# Editing a minibinder against a phage head-tail adaptor protein

The target is the head-tail adaptor protein from unclassified Caudoviricetes, or possibly one domain of it.

Target sequence: MIDVAEAIDEEAVQVAWRTFAADTYSHGNLVPGAATPSTLWAMIQPASGRTMSDVPEGLRVEVALVGWSRTSVAVDNEIDYGGETYRVGWVKPWPMGNYTKFAMMKKVAA

Starting binder sequence: GREEILRLVMGHGSAEAVILLLFQNEAIDKAKSVSELVKAKAVLEEVKDALKEMVKAGIEPEKAKSHIEHTEEALKLAEEYIAEEAAKENQ

This is the structural model for those sequences.
Amino acid sequence: MIDVAEAIDEEAVQVAWRTFAADTYSHGNLVPGAATPSTLWAMIQPASGRTMSDVPEGLRVEVALVGWSRTSVAVDNEIDYGGETYRVGWVKPWPMGNYTKFAMMKKVAA
Amino acid sequence: GREEILRLVMGHGSAEAVILLLFQNEAIDKAKSVSELVKAKAVLEEVKDALKEMVKAGIEPEKAKSHIEHTEEALKLAEEYIAEEAAKENQ
Repeated sequence: MIDVAEAIDEEAVQVAWRTFAADTYSHGNLVPGAATPSTLWAMIQPASGRTMSDVPEGLRVEVALVGWSRTSVAVDNEIDYGGETYRVGWVKPWPMGNYTKFAMMKKVAA
Repeated sequence: GREEILRLVMGHGSAEAVILLLFQNEAIDKAKSVSELVKAKAVLEEVKDALKEMVKAGIEPEKAKSHIEHTEEALKLAEEYIAEEAAKENQ
């Protein structure tokens, strides 16, 4: 297995990235988990038949962008790219290649 | 094929070569036969050729040169896996 992380880094851009604590319940009410803002280096590319070939078919219609990063990105993380906010809907960790592939869809305004 | 990979890499830029490298690196890791490894190697050779054409044309030449090095490392590994798998299949 080769370490492809160097190739990813050469194509990576730095983007705003948010992770979220687990939601909790207080007196029967949902309390959304707190957001932690940070930055992420990722190679980000348009969704296409090739970039989405391993994304489950049920998710593909919603995916706008695909990314690769050394950082362990998780489902429901948020990423700002090109002036828009996206929600990560799918991840595929590849530990042998030292990266995580992820797919994200445009976040609908709250 | 070779011409389709060339068009993708030359038209979409150096990131396309990295995408193909990532897919073939995963294919090499998952391969269960010499045939699967040879297919992955063939794609990587086409990616390398396309990157060389980028350098020749002056399209992202510094990135293309770096990605040629990464692709050559993947080709070397694929060759090692082919030899290893071929020995198993001949047992």

All structures and changes in binding described here are computational predictions, not experimental observations.

Step 1. Problem: What does p.His67Met/p.His70Thr/p.Glu73Gln, in helix 4, do to the starting binder? Solution: It is predicted to impair binding greatly. Binder His67 hydrogen-bonds to target Glu10 and Glu11, while binder His70 rests against target Glu6 and Ala7. Their replacements only graze the target, although binder Gln73 gains closer contact with target Ile2. Methionine cannot donate a side-chain hydrogen bond to a carboxylate, a plausible cost, but the three edits are not separated. The starting design remains the incumbent, the best design so far.

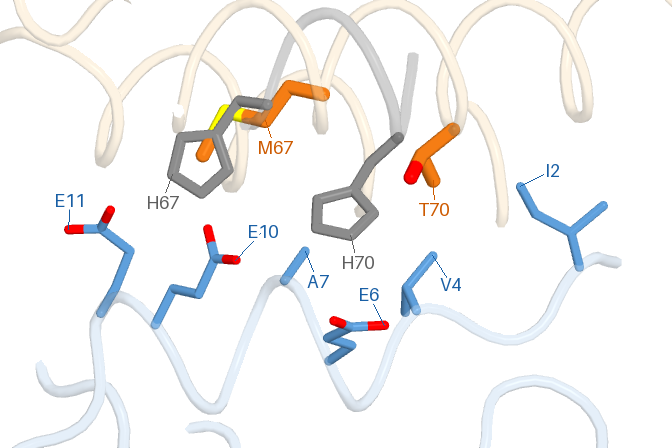
Binder edits p.His67Met/p.His70Thr near target Ile2, Val4, Glu6, Ala7, Glu10 and Glu11, with old side chains gray, new ones orange and target residues blue. These views use one predicted model apiece and draw its polar contacts as dashes; the text follows the consensus of the predictions, so the two can differ.

Step 2. Problem: How does p.Ala15His, in binder helix 2, fare? Solution: The edit is predicted to diminish binding. The small alanine fits against target Glu11, whereas histidine merely brushes target Glu11, Met43 and Gln45. Binder Ile19 also loses contact with target Thr51 and Trp68. The larger ring may unseat this part of the helix, at a cost that a new salt bridge from binder Glu26 to target Lys101 does not repay. The incumbent stays.

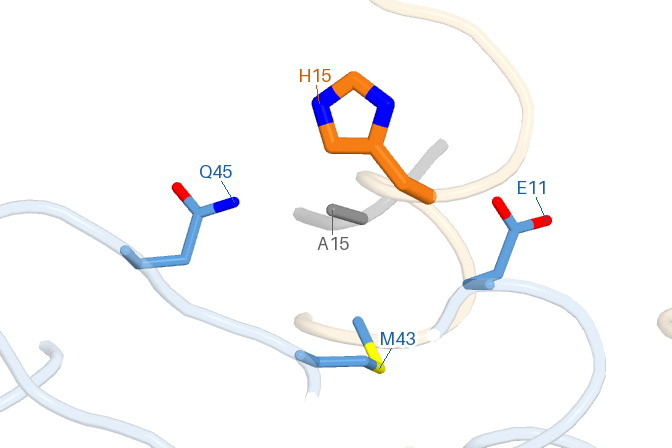
Binder edit p.Ala15His beside target Glu11, Met43 and Gln45.

Step 3. Problem: What follows from p.Glu26Ile, farther along helix 2? Solution: It is predicted to improve binding. Binder Glu26 touches target Trp94 and hydrogen-bonds to target Tyr99, but lies near the target's similarly charged Asp54. Isoleucine gives up the hydrogen bond, removes that charge pairing and nestles against target Met1 and Trp94. Binder Lys30 is also no longer close to target Lys92. Less repulsion and a better nonpolar match probably explain the gain, and Ile26 joins the incumbent.

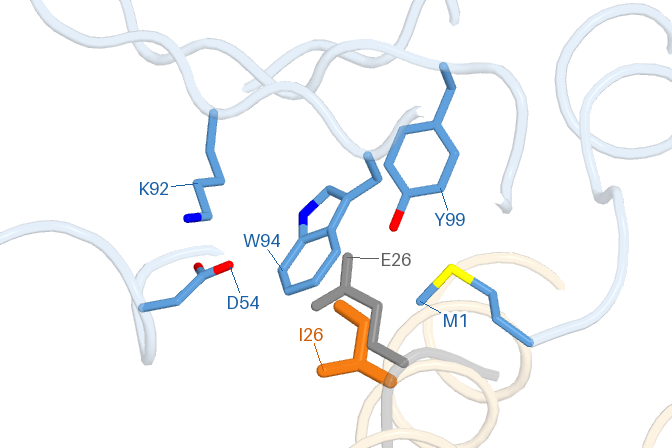
Binder edit p.Glu26Ile among target Met1, Asp54, Lys92, Trp94 and Tyr99.

Step 4. Problem: What is the effect of p.Val18Ile/p.Ser66Ile, in helices 2 and 4? Solution: The pair is predicted to diminish binding sharply. At binder position 18, isoleucine meets the same target residues as valine, Ala7 and Met43. At position 66, a hydrogen bond to target Glu10 gives way to a hydrocarbon side chain lying against that acid. Binder Ala74 also parts from target Ile2. Depriving a charged group of a polar partner may be costly, though either edit could be responsible. Neither is kept.

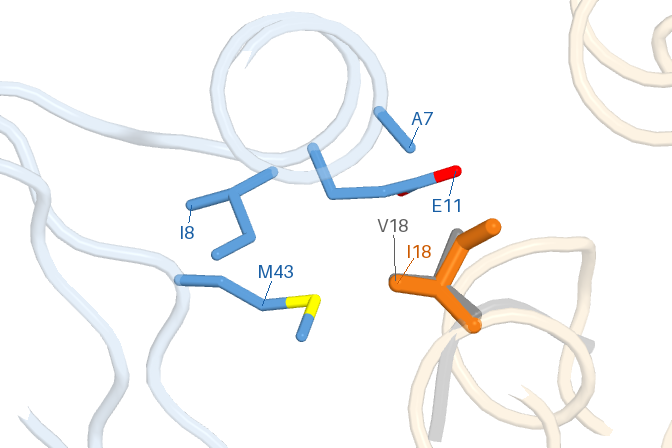
Binder edit p.Val18Ile with target Ala7, Ile8, Glu11 and Met43.

Step 5. Problem: What happens with p.Val18Leu/p.Asp29Tyr, both in helix 2? Solution: Together they are predicted to boost binding. Binder Leu18 retains target Ala7 and Met43 and also reaches Ile8 and Glu11. Binder Tyr29 keeps the aspartate's contact with target Met1 and adds Trp94 and Met96, suitable neighbors for an aromatic ring. This broader packing seems to outweigh some lost at binder Ala15, Leu22 and His67, although neither edit can be credited alone. Both enter the incumbent.

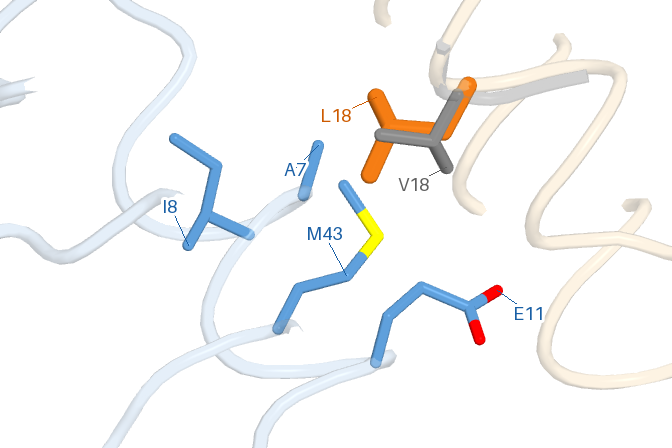
Binder edit p.Val18Leu with target Ala7, Ile8, Glu11 and Met43.

Step 6. Problem: How does this incumbent respond to p.Ala15His/p.Asn25Gln in helix 2? Solution: The combination is predicted to impair binding severely. Binder Ala15 has a backbone hydrogen bond with target Glu11; histidine also bonds to that residue and lies against it and target Met43 and Gln45. However, binder Gln25 touches only target Val4, surrendering the asparagine's hold on target Met1 and Ile2, including a hydrogen bond to the latter's backbone. Binder Ile26 and Tyr29 lose target Met1 too, suggesting a loosened grip on the target's N-terminus. Both edits are dropped.

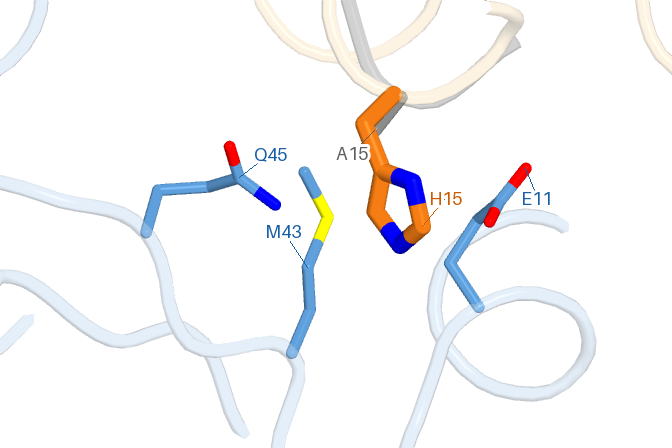
Binder edit p.Ala15His near target Glu11, Met43 and Gln45.

Step 7. Problem: What comes of p.Glu4Asp/p.Ala15His, in helices 1 and 2? Solution: These edits are predicted to diminish binding greatly. In the incumbent, binder Glu4 has no lasting contact with the target, and binder Ala15 has its backbone bond with target Glu11. The variant cannot be placed reliably on the target, so there are no new contacts to explain the loss. The incumbent is unchanged.

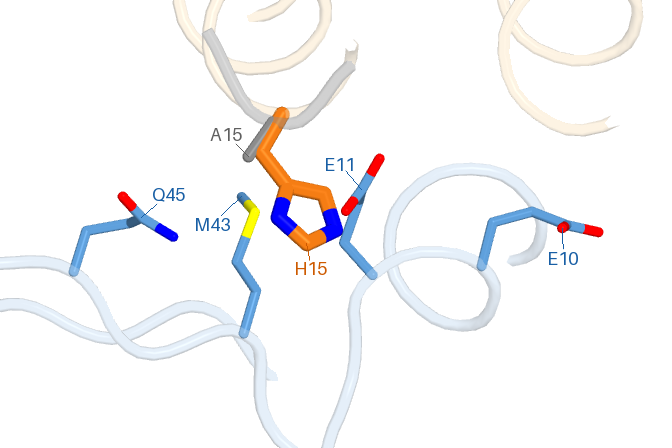
Binder edit p.Ala15His, overlaid on the incumbent's pose, with target Glu10, Glu11, Met43 and Gln45.

Step 8. Problem: What does p.Ala15His do alone in the present incumbent? Solution: It is predicted to impair binding greatly and is discarded. The arrangement in which binder Ala15 bonds to target Glu11 gives way to an uncertain one. Histidine is thus enough to cause a large loss without the companion edits of steps 6 and 7, perhaps because this version of the interface accommodates its bulk poorly.

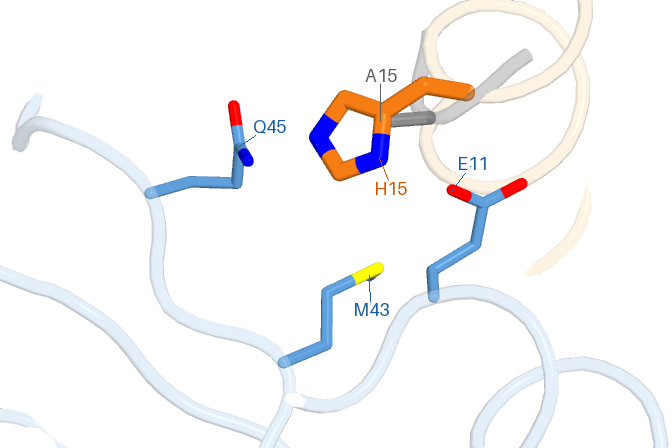
Binder edit p.Ala15His alongside target Glu11, Met43 and Gln45.

Step 9. Problem: How does p.Ile19Asn/p.Asn25Val/p.His67Gln, spanning helices 2 and 4, turn out? Solution: The trio is predicted to diminish binding steeply. Beforehand, binder Ile19 lies against target Gln45 and Trp68, binder Asn25 bonds to the backbone of target Ile2, and binder His67 bonds to target Glu11. The variant has no dependable bound structure. Making a nonpolar contact polar, removing an amide and replacing a ring could each contribute. None is carried forward.

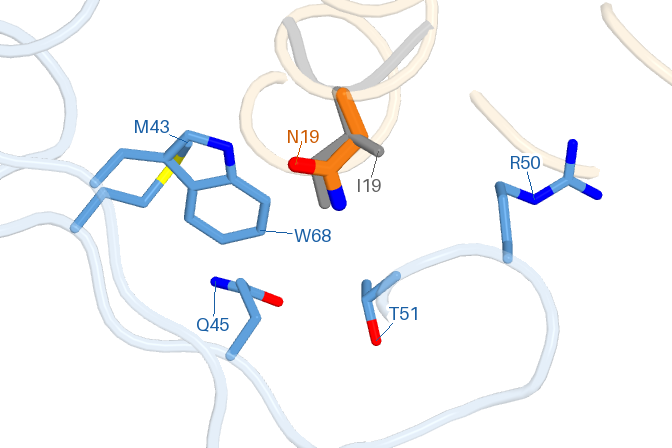
Binder edit p.Ile19Asn, overlaid on the incumbent's pose, with target Met43, Gln45, Arg50, Thr51 and Trp68.

Step 10. Problem: What is the result of p.Glu16Trp, early in helix 2? Solution: This edit is predicted to impair binding heavily. Binder Glu16 forms a salt bridge with target Arg50, which a bulky, neutral tryptophan cannot reproduce. Losing the charge pair is a reasonable explanation, though the variant's placement is too uncertain to show what the new ring does. The incumbent keeps its glutamate.

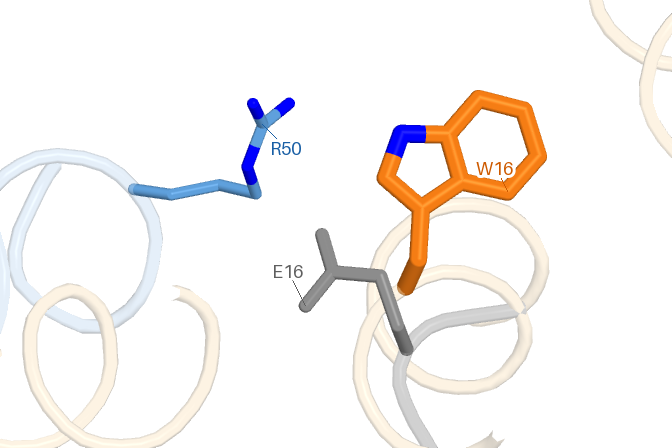
Binder edit p.Glu16Trp, overlaid on the incumbent's pose, with target Arg50.

Step 11. Problem: How does p.Gln24Lys, midway along helix 2, affect the design? Solution: It is predicted to diminish binding greatly. Binder Gln24 has no consistent partner on the target, and the lysine variant settles into no trustworthy position. The edit adds a positive charge, but the contacts do not explain the result. The incumbent stands.

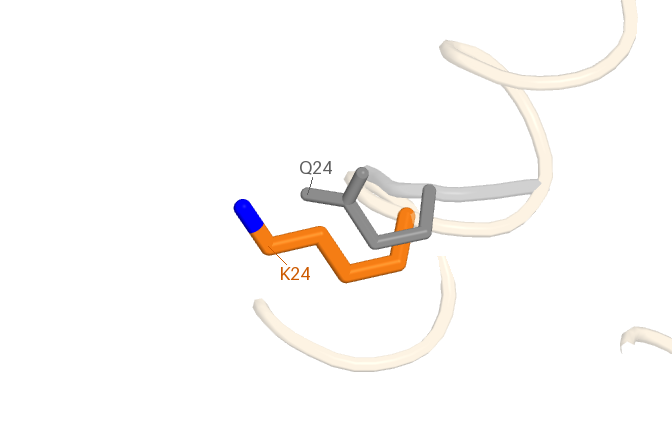
Binder edit p.Gln24Lys, overlaid on the incumbent's pose, with no target residue near enough to draw.

Step 12. Problem: What happens when p.Ile26Glu restores the original residue in helix 2? Solution: The reversal is predicted to impair binding. Glutamate keeps target Trp94 and forms a salt bridge with target Lys92, but loses target Met1. Nearby packing shifts, and binder Phe23 leaves target Arg50 and Thr51. Together with step 3, this suggests that the site prefers a nonpolar side chain even when a charge partner is available. Binder Ile26 stays.

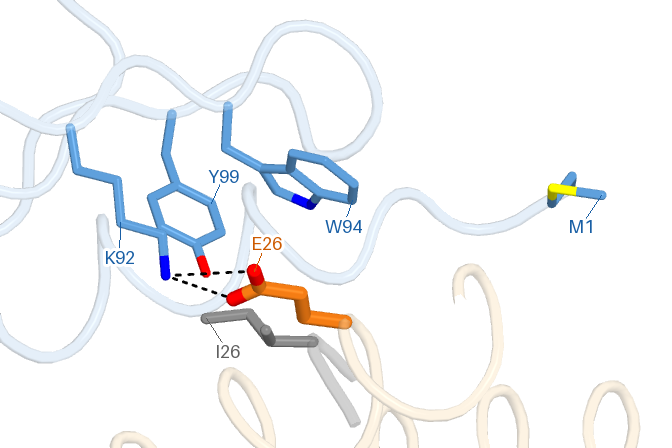
Binder edit p.Ile26Glu among target Met1, Lys92, Trp94 and Tyr99.

Step 13. Problem: What does p.Asn25Gln, in helix 2, do by itself? Solution: It is predicted to diminish binding sharply. Glutamine preserves the hydrogen bond to the backbone of target Ile2 but trades target Met1 for Val4. Binder Ile26 also loses target Met1, and binder Glu73 and Ala74 lose target Ile2. One extra methylene apparently disturbs packing around the target's N-terminus, and new contacts from binder Ile19 and Lys63 do not compensate. The incumbent retains asparagine.

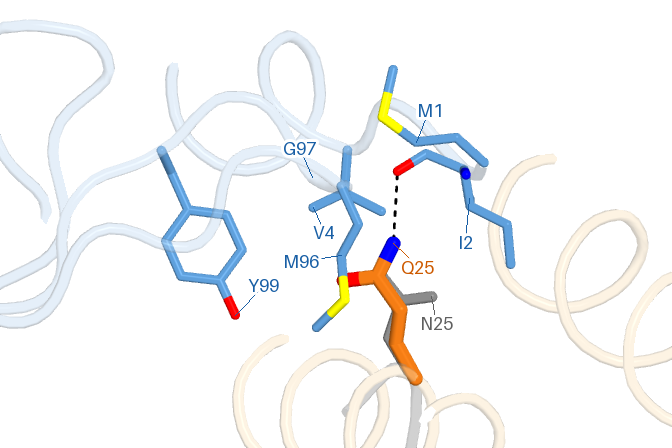
Binder edit p.Asn25Gln with target Met1, Ile2, Val4, Met96, Gly97 and Tyr99.

Step 14. Problem: What follows from p.Ala15His/p.Phe23Glu/p.Ser33Asn, in helix 2 and a loop? Solution: The set is predicted to boost binding. Binder His15 keeps the backbone bond with target Glu11, fits against target Glu11 and Gln45, and hydrogen-bonds to the latter. Where binder Phe23 leans on target Arg50 and Thr51, glutamate only skims target Arg50, Ser53 and Tyr99. Loop position 33 has no regular target contact before or after. Binder Leu21 and Asn25 gain target Val4, while binder Leu22 exchanges it for target Ile8. Removing the phenyl ring may let the helix settle in a way that suits histidine, but no variant isolates that effect. All three edits join the incumbent.

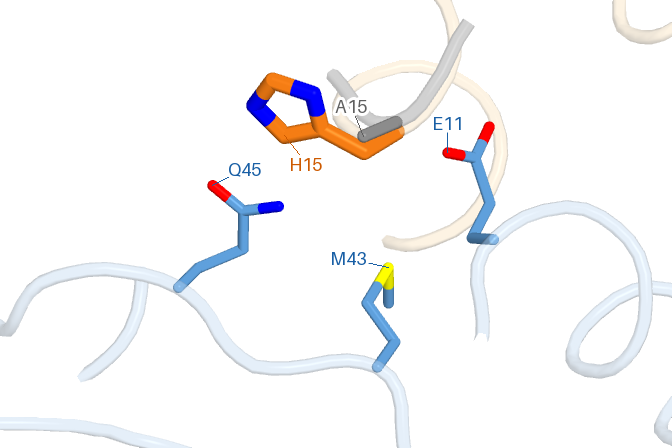
Binder edit p.Ala15His next to target Glu11, Met43 and Gln45.

Step 15. Problem: How does p.Lys63Met/p.His70Ile/p.Glu73Leu, in helix 4, fare? Solution: It is predicted to impair binding severely. In the incumbent, binder Lys63 forms a salt bridge with target Glu11, binder His70 covers target Val4 and Ala7, and binder Glu73 touches target Ile2. No reliable complex emerges for the variant. Three nonpolar replacements, one removing a positive charge, probably suit this acidic stretch of the target poorly, though their separate effects are unknown. The incumbent holds.

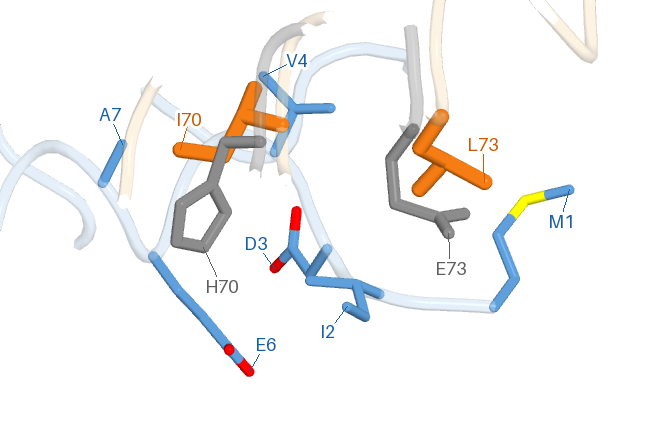
Binder edits p.His70Ile/p.Glu73Leu, overlaid on the incumbent's pose, with target Met1, Ile2, Asp3, Val4, Glu6 and Ala7.

Step 16. Problem: What is the effect of p.Tyr29Met/p.His67Gln, in helices 2 and 4? Solution: The pair is predicted to diminish binding greatly and is not kept. Binder Tyr29 rests on target Met96, while binder His67 contacts target Ala7, Glu10 and Glu11, hydrogen-bonding to the last. Where their replacements sit is uncertain. Every variant lacking binder His67 fares much worse, which hints that the ring matters, but each also carries other edits.

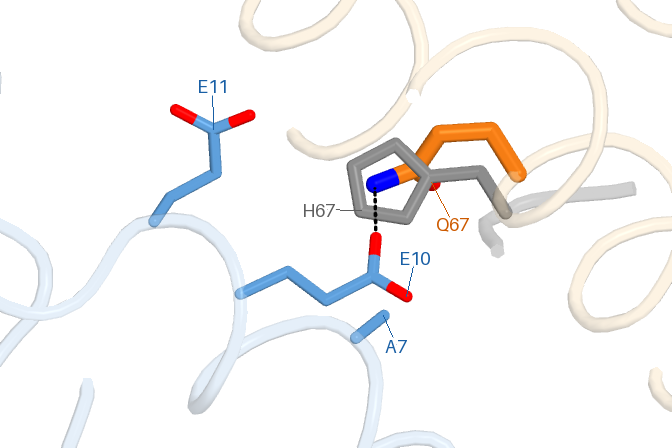
Binder edit p.His67Gln near target Ala7, Glu10 and Glu11.

The best design is the incumbent from step 14. It carries p.Ala15His/p.Val18Leu/p.Phe23Glu/p.Glu26Ile/p.Asp29Tyr/p.Ser33Asn, a combination that is predicted to improve binding greatly over the start, with a confidently modelled interface.

Final binder sequence: GREEILRLVMGHGSHEALILLLEQNIAIYKAKNVSELVKAKAVLEEVKDALKEMVKAGIEPEKAKSHIEHTEEALKLAEEYIAEEAAKENQ

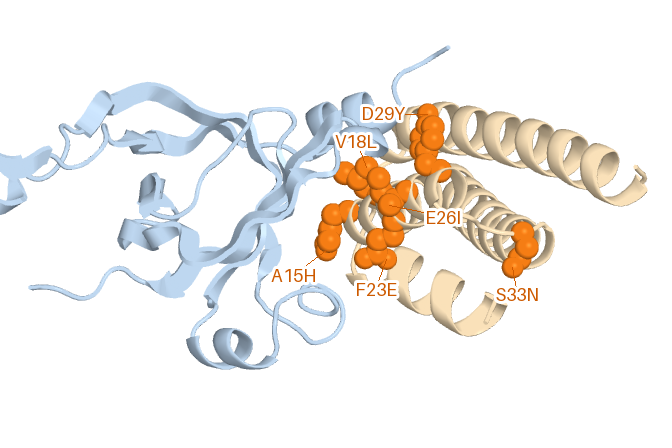
The whole final complex, with the target pale blue, the binder pale orange and side chains that differ from the start as orange spheres.

Against this target, the predictions favor a nonpolar face along binder helix 2. Binder Leu18, Ile19, Leu21 and Leu22 cover a target surface that includes Val4, Ala7, Ile8, Met43, Trp68 and Tyr99, while binder Ile26 and Tyr29 extend the coverage to target Trp94 and Met96. Isoleucine over glutamate at position 26 is the best-supported choice, since it is tested alone in both directions. Leucine at 18 and tyrosine at 29 are supported only as a pair.

Around that face, the predictions favor polar partners: binder Glu16 for target Arg50, and binder Ser14, Lys63, Ser66 and His67 for target Glu10 and Glu11. They also favor keeping binder His70 over target Val4 and Ala7, asparagine rather than glutamine at position 25, and, for unclear reasons, glutamine rather than lysine at 24. Binder His15 is favored only in the company of Glu23 and Asn33. The models argue against introducing that histidine alone, giving up the salt bridge to target Arg50, or turning the side chains that face the target's acidic helix hydrophobic.